# A nanobody against a Hyphomicrobiales thioesterase domain protein

The starting design was a 119-residue nanobody (VHH) directed at a thioesterase domain-containing protein from Hyphomicrobiales. All structures and binding outcomes here were computed, and none was measured.

Target, possibly one domain of the full protein: MSTGVPFLDHCGIERIFRQDGVCRVAVDPTPEKTNRVQAAHGGLLMTLLDAALAGACTSTLPEPQMVATVDMQVAFLTPGRGHLVAEGRLLKATKSLMFAEGEVRNAAGEIVAKASGQFWVLHGERVKAKLGSQSDV

Starting nanobody: QVQLQESGGGLVQSGGSLRLSCAASRNIDDFFLMGWYRQAPGNQRELVASINVQDDTQYVDSVKGRFTISRDIAENTVYLQMNSLNPEDTAVYYCKGAMTEGSYVVDYWGKGTQVTVSS

Computed backbone of the complex, before any changes:
Amino acid sequence: MSTGVPFLDHCGIERIFRQDGVCRVAVDPTPEKTNRVQAAHGGLLMTLLDAALAGACTSTLPEPQMVATVDMQVAFLTPGRGHLVAEGRLLKATKSLMFAEGEVRNAAGEIVAKASGQFWVLHGERVKAKLGSQSDV
Amino acid sequence: QVQLQESGGGLVQSGGSLRLSCAASRNIDDFFLMGWYRQAPGNQRELVASINVQDDTQYVDSVKGRFTISRDIAENTVYLQMNSLNPEDTAVYYCKGAMTEGSYVVDYWGKGTQVTVSS
């Protein structure tokens, strides 16, 4: 349920599912996370998508392996209102890079936003170097 | 069409060894995750071992130290070396490969190969 990632938990983002190249996360936007027309802010949607795509990538890696977002392109298609669910799917993996895509849907099943992105695999030795001081994570 | 074909099953005495092979009809690097699952009568199919494109491996606790999963990219084949077999390892073993087609993650399964370990 909780993601265990401070910023995602602060945003109210919850993990629903993460296995075998798929990740689903959800949020119910609070008023302070809305835009001028009281729909989910684009930044919240991007955060939700980044979590879903990165989670899809890490679902195939052993813990504590992580990924770093290299890039992500997002298209915003419909205002995001109410309960929002993002699903990310791993498209392809190499030793160093993973490619994922996904979308956010509302309770009516409409696509609110969609994304594709690249994620850099942080292998065990790289993870140790990144986590070598307590300020790295 | 994507096909996975298992081979190498059979009857073996307790303490013995078998090597399972899973031949794929396409480049196994196209599968971001491959693995071996097993199903004994009356049980759910369970993960035995998996391997990703990065060659990271995962094993269920009951087989750790006894089973080894590996890949041969040139032969488009995934192997499961099974050592120190015991009767509890008796099951149908299935190869699985996961990849994305269009907007869906798709699991491909082989037809299975029987492994029987006698006392």

Residues are numbered sequentially along each chain, not by an antibody scheme.

In CDR1, Asp30 formed a salt bridge with target Lys92, Phe32 lay against target Asp20, Gly21, Thr60 and Leu90, and Leu33 also touched Asp20. CDR2 reached the target loops at Thr60–Pro62 and Thr94–Lys95. CDR3 followed the target strand at Arg89–Leu91, and its Lys96 paired with target Asp20.

Each variant carried mutations in the nanobody and was compared with the incumbent, the best design up to that point.

## The loops around target Pro62 and Asp20

D56F gave a predicted loss. Asp56 in CDR2 had rested on target Pro62, and with phenylalanine there the complex could not be modelled with confidence. A bulky aromatic ring may fit this spot poorly, although no contacts were available to confirm that.

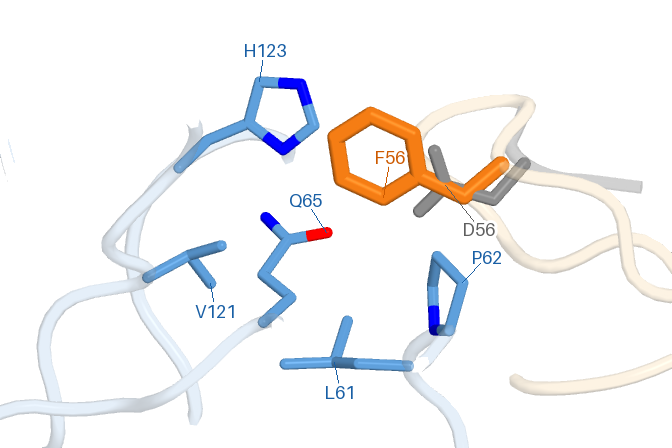
D56F near target Pro62, Gln65 and His123, with the old side chain gray, the new one orange and target residues blue. Only one of the repeated predictions is pictured each time, with dashes for its possible hydrogen bonds; only those that persist from model to model count as bonds in the text.

A98V came out ahead in the prediction and became the incumbent. Ala98 in CDR3 had no consistent contact, and valine only grazed target Asp20. Elsewhere, the backbone of binder Val53 gained a hydrogen bond to target Lys95, while binder Phe32 lost touch with Asp20. The larger side chain may have adjusted how the loops sat, since its own contact explained little.

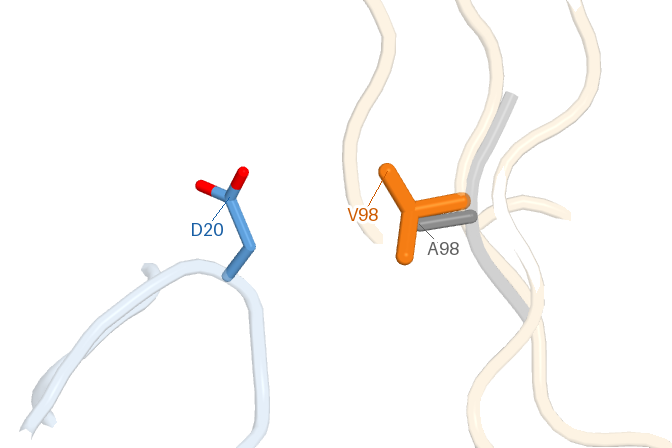
A98V beside target Asp20.

V53L/D55G/D56N was expected to be a much weaker binder and yielded no reliable pose. In the incumbent, Val53 had packed against target Ala93 and Thr94, Asp55 had paired with target Lys95, and Asp56 had met target Pro62. Removing negative charge near a lysine could have hurt, but the three mutations could not be separated.

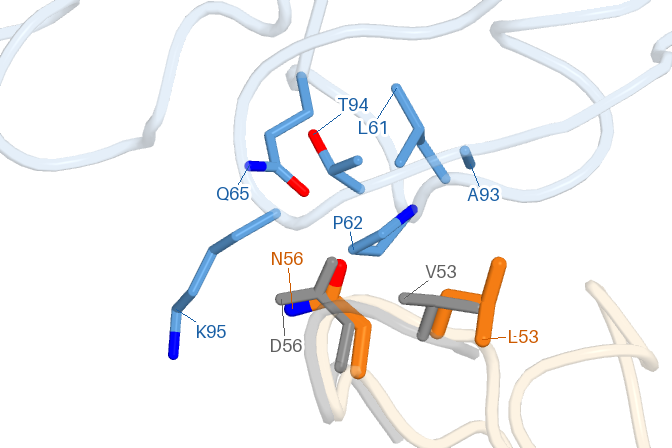
V53L and D56N with target Pro62, Ala93, Thr94 and Lys95.

For F32L/D56E, predicted affinity was far lower. Phe32 had covered target Gly21, Thr60 and Leu90, and Asp56 had touched target Pro62. The variant shrank one side chain and lengthened the other, but its placement was too uncertain to show which mattered.

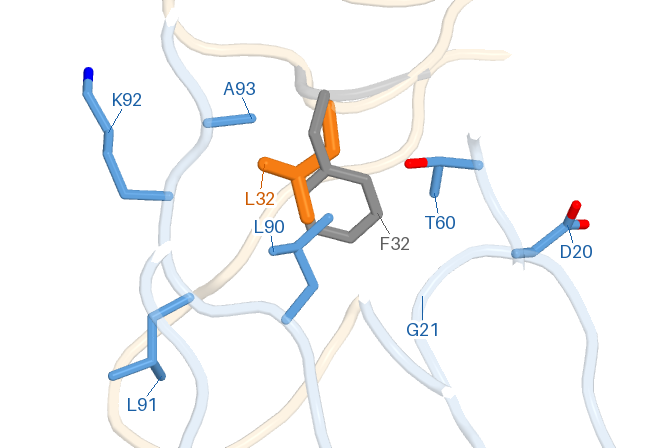
F32L laid onto the earlier design's pose, near target Gly21, Thr60 and Leu90.

## The target strand from Glu87 to Lys92

Y104R/V105P brought a predicted gain and was carried forward. Tyr104 had made no lasting contact, whereas arginine formed a salt bridge with target Glu87 and packed against target Arg89, despite the like charges of Arg89 and nearby target Arg24. Pro105 kept valine's contacts with target Val22 and Arg89 and added Gly21. Proline restricts the backbone, so it may have helped present the arginine.

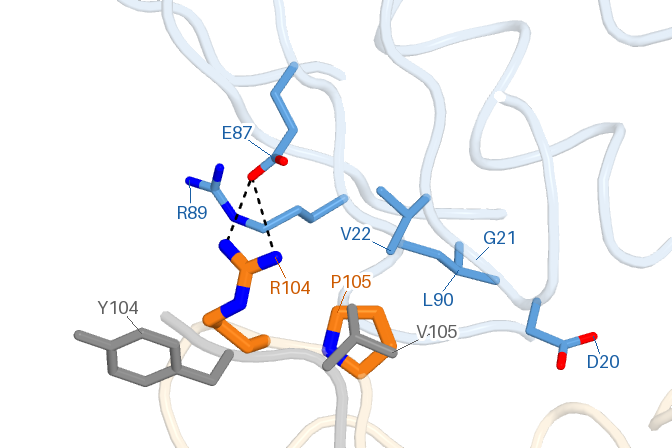
Y104R and V105P with target Gly21, Val22, Glu87 and Arg89.

D30Y left predicted affinity about the same and was not kept. The salt bridge from Asp30 to target Lys92 gave way to a glancing tyrosine contact, suggesting that this charge pair contributed little.

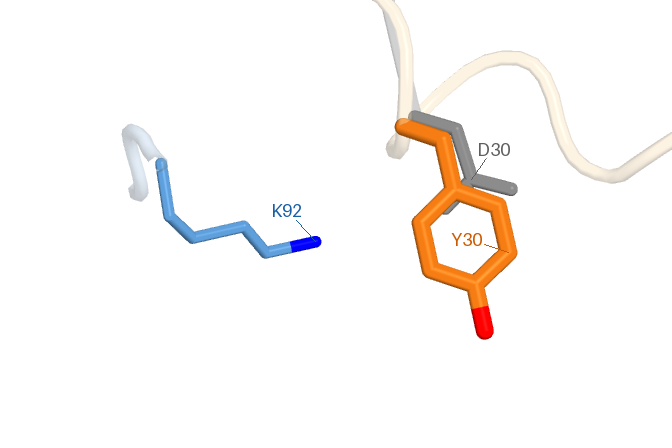
D30Y beside target Lys92.

F32L/S103G/D107P was expected to be a stronger binder and took over as the incumbent. Leu32 held on to target Leu90 and reached Lys92, giving up Gly21 and Thr60. Gly103 preserved serine's backbone hydrogen bond to target Arg89, which needs no side chain. Pro107 hardly touched target Asp20, but it removed an aspartate that had sat close to that like charge. Binder Arg104 also moved clear of target Arg24, and binder Leu33 lost its packing on Asp20.

Relief of repulsion was a plausible cause, though no mutation was isolated. Because Leu32 was tolerated here, D56E became the likelier source of the earlier F32L/D56E loss.

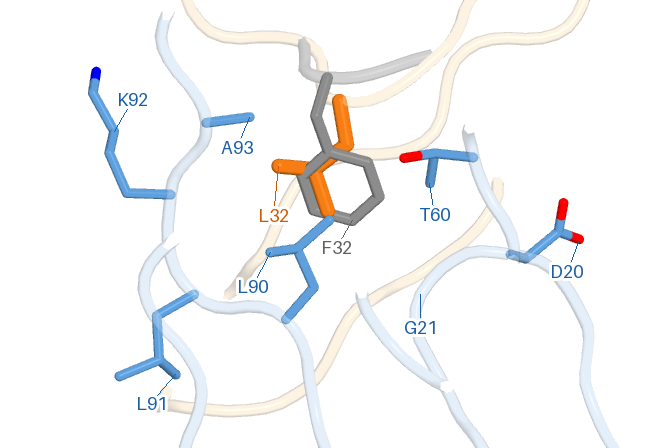
F32L among target Gly21, Thr60, Leu90 and Lys92.

With P105I, the prediction showed a large loss. Isoleucine touched the same target residues as proline: Gly21, Val22 and Arg89. Its neighbor Arg104, however, lost the salt bridge to target Glu87 and no longer had its charge near target Arg89. Proline's value thus appeared to lie in shaping the loop.

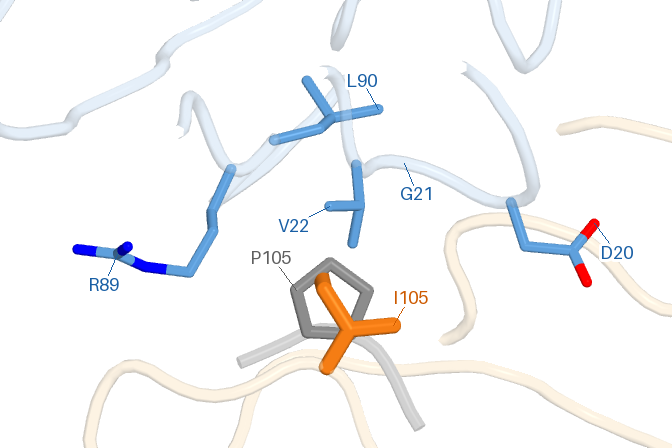
P105I against target Gly21, Val22 and Arg89.

## CDR2 and its neighbors, from target Thr60 to Lys95

Q54R/Q58I came out level in the prediction, so the incumbent stayed. Gln54 had hydrogen-bonded to the backbone of target Thr94 and packed on Lys95 and His123. Arginine bonded to the Lys95 backbone instead and packed on Lys95 and Val121. Ile58 lay on target Pro62, as glutamine had. Binder Thr100 gained a hydrogen bond to the target Leu91 backbone, while binder Asp55 lost its salt bridge to Lys95, and these changes may have cancelled.

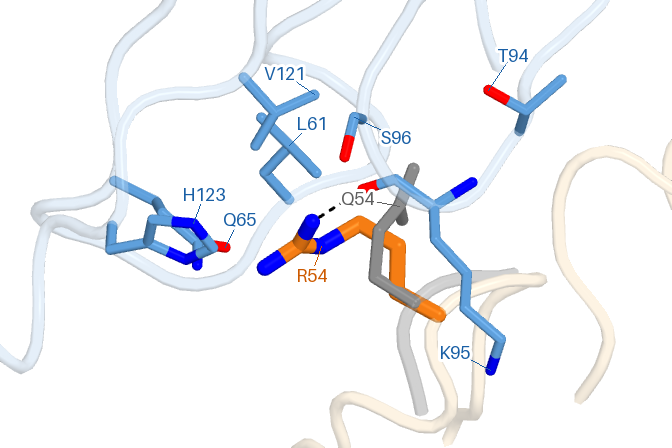
Q54R with target Thr94, Lys95, Val121 and His123.

Predicted affinity was lower for L32V/V53I/T100A. The shorter Val32 still met target Leu90 but not Lys92, and Ile53 matched valine's packing on target Ala93 and Thr94. Ala100 still touched target Leu91 but, lacking a hydroxyl, lost threonine's hydrogen bond to the Leu90 backbone. New contacts from binder Asp56 to target Gln65 and from binder Pro105 to target Leu90 apparently did not compensate.

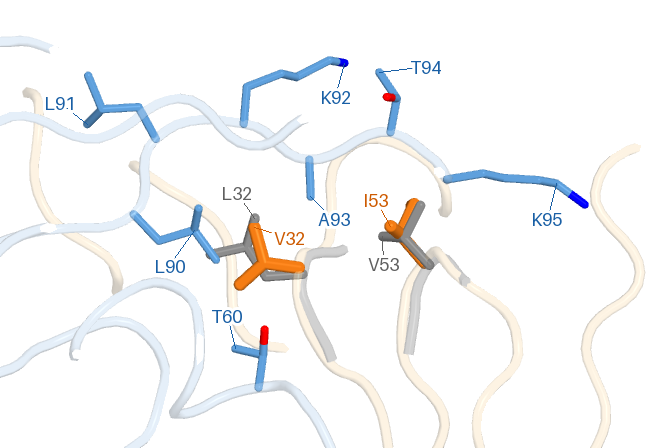
L32V and V53I with target Leu90, Lys92, Ala93 and Thr94.

L32F/P105V, which restored two starting residues, fell behind in the prediction. Phe32 regained target Gly21 and Thr60 at the expense of Lys92, and Val105 lost target Gly21. Binder Leu33 recovered its packing on target Asp20 while binder Val98 lost the packing it had developed there. As with P105I, replacing proline coincided with loss of the bridge from Arg104 to target Glu87.

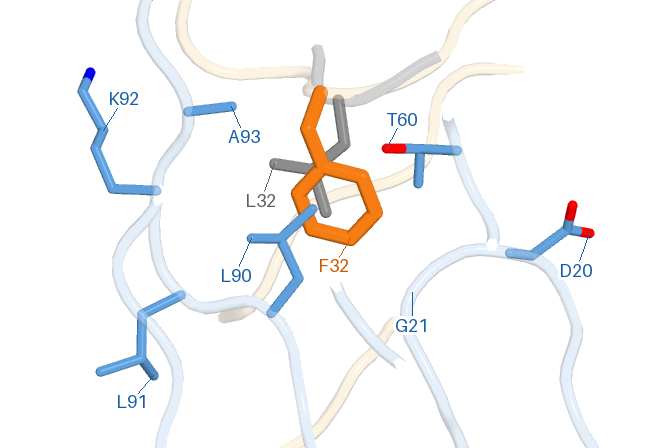
L32F near target Gly21, Thr60, Leu90 and Lys92.

N52D produced a large predicted loss. Asn52 had hydrogen-bonded to the backbone of target Thr60, whereas aspartate only brushed Thr60, Leu61 and Pro62. An amide can donate a hydrogen bond to a backbone carbonyl and a carboxylate cannot, which probably explained the result. Binder Leu33 picked up packing on Thr60 and binder Thr100 a bond to the target Leu91 backbone, without rescuing the variant.

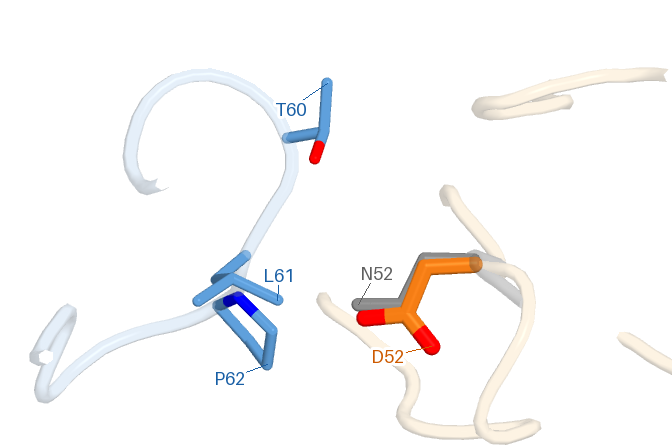
N52D beside target Thr60, Leu61 and Pro62.

Q54H/T100Q was expected to bind more weakly. His54 hydrogen-bonded to the backbones of target Thr94 and Lys95 but lost glutamine's packing on His123. Gln100, like Ala100, touched target Leu91 without bonding to Leu90. Binder Asp30 and Leu32 both let go of target Lys92, and binder Val53 of Thr94, so the fit seemed to have loosened along the strand.

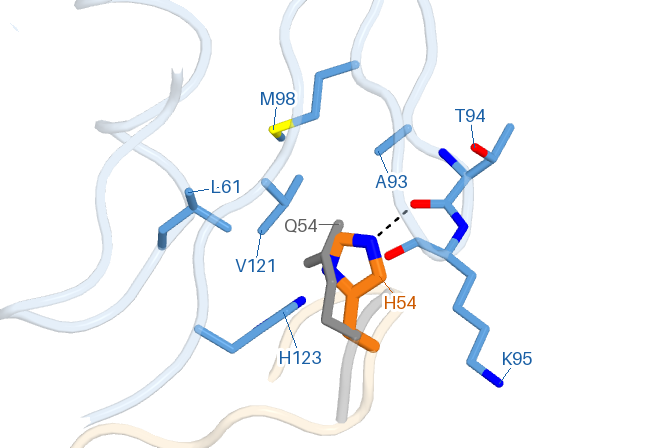
Q54H with target Thr94, Lys95 and His123.

## CDR1 and its partners, around target Asp20 and Leu90

L33Y/R104L came out far behind in the prediction. Leu33 had only skimmed target Asp20 and Thr60, whereas tyrosine packed on both and hydrogen-bonded to Asp20. Leu104, though, gave up arginine's salt bridge to target Glu87 and scarcely reached Arg89, and binder Asp30 lost its bridge to target Lys92. The damage at 104 probably outweighed any benefit from tyrosine, which was not tested alone.

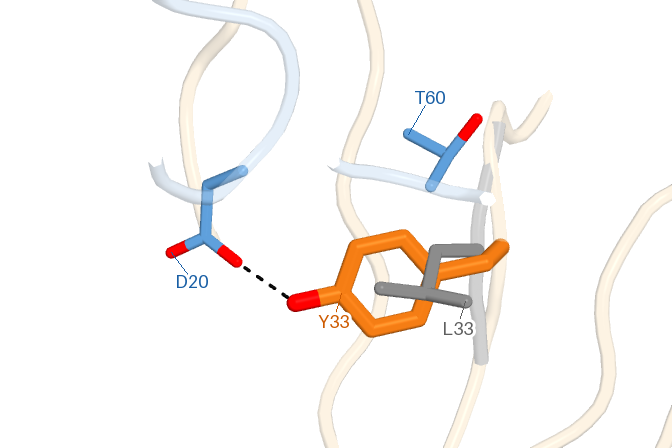
L33Y with target Asp20 and Thr60.

A large predicted loss followed L32F/V53H/P105M, which could not be placed reliably on the target. In the incumbent, Leu32 had packed on target Leu90 and Lys92, Val53 on Ala93 and Thr94, and Pro105 on Gly21, Val22 and Arg89. The result fitted the other proline replacements, but the larger, polar histidine or the phenylalanine could also have contributed.

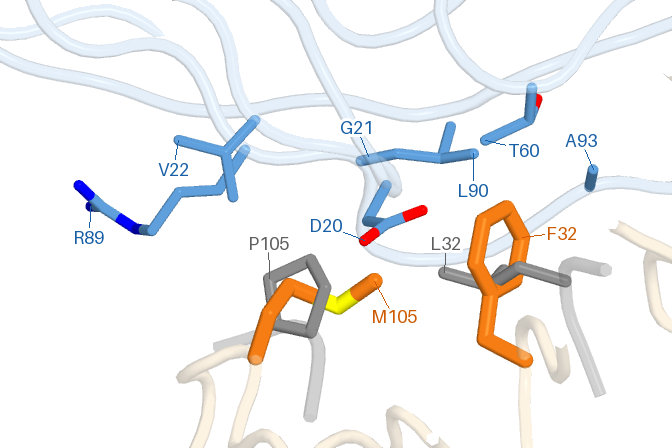
P105M and L32F near target Gly21, Val22, Arg89 and Leu90.

L32F/V53G had lower predicted affinity. Phe32 again traded target Lys92 for Gly21 and Thr60, and glycine abandoned valine's packing on target Ala93 and Thr94. Binder Arg104 also drew near the like charge of target Arg24. Lost packing at 53 was a reasonable explanation, though not an isolated one.

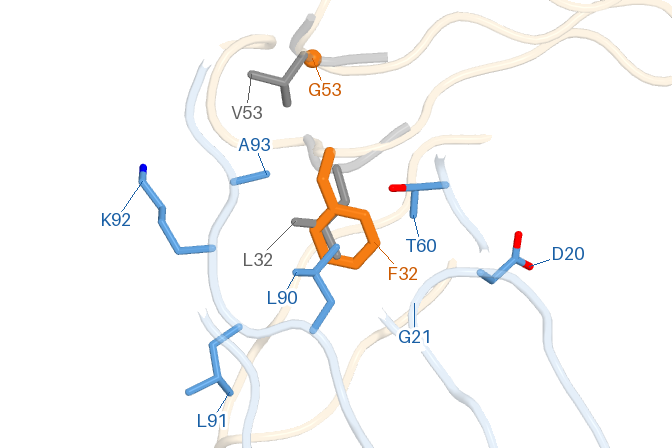
L32F and V53G with target Thr60, Leu90, Lys92 and Ala93.

## The resulting complex

The best design carried F32L/A98V/S103G/Y104R/V105P/D107P. It was expected to be a much stronger binder than the start, and its interface was modelled with confidence.

Final nanobody: QVQLQESGGGLVQSGGSLRLSCAASRNIDDFLLMGWYRQAPGNQRELVASINVQDDTQYVDSVKGRFTISRDIAENTVYLQMNSLNPEDTAVYYCKGVMTEGGRPVPYWGKGTQVTVSS

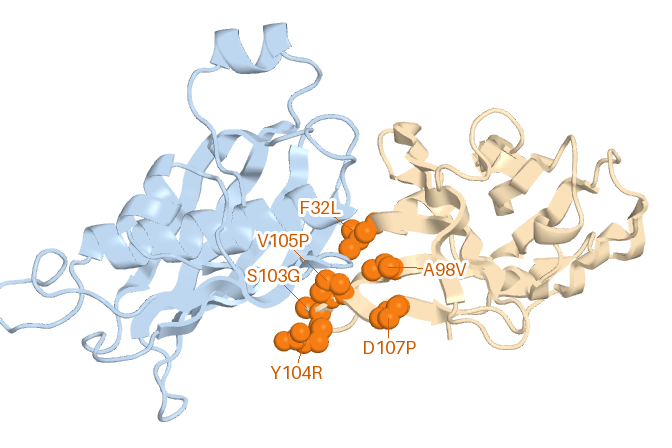
The final complex, with the target pale blue, the binder pale orange and side chains that differ from the start as orange spheres.

## What this target wants

In CDR3, the predictions favored arginine at 104 to pair with target Glu87, followed by proline at 105 against target Gly21, Val22 and Arg89. They also appeared to favor threonine at 100, whose hydroxyl can reach the target Leu90 backbone. Around target Asp20, the best design had Lys96 for charge pairing, valine at 98 for packing and no negative charge at 107.

In CDR2, the predictions favored asparagine at 52 for the target Thr60 backbone, a compact hydrophobic side chain at 53 against target Ala93 and Thr94, and aspartate at 56 beside target Pro62. Leucine at 32 accompanied a gain but was never tested alone. The salt bridges from Asp30 and Asp55 each disappeared in a variant with no net predicted cost.

The clearest things to avoid, by these predictions, were a carboxylate at 52, phenylalanine at 56, and replacements at 104 or 105 that broke the bridge to target Glu87.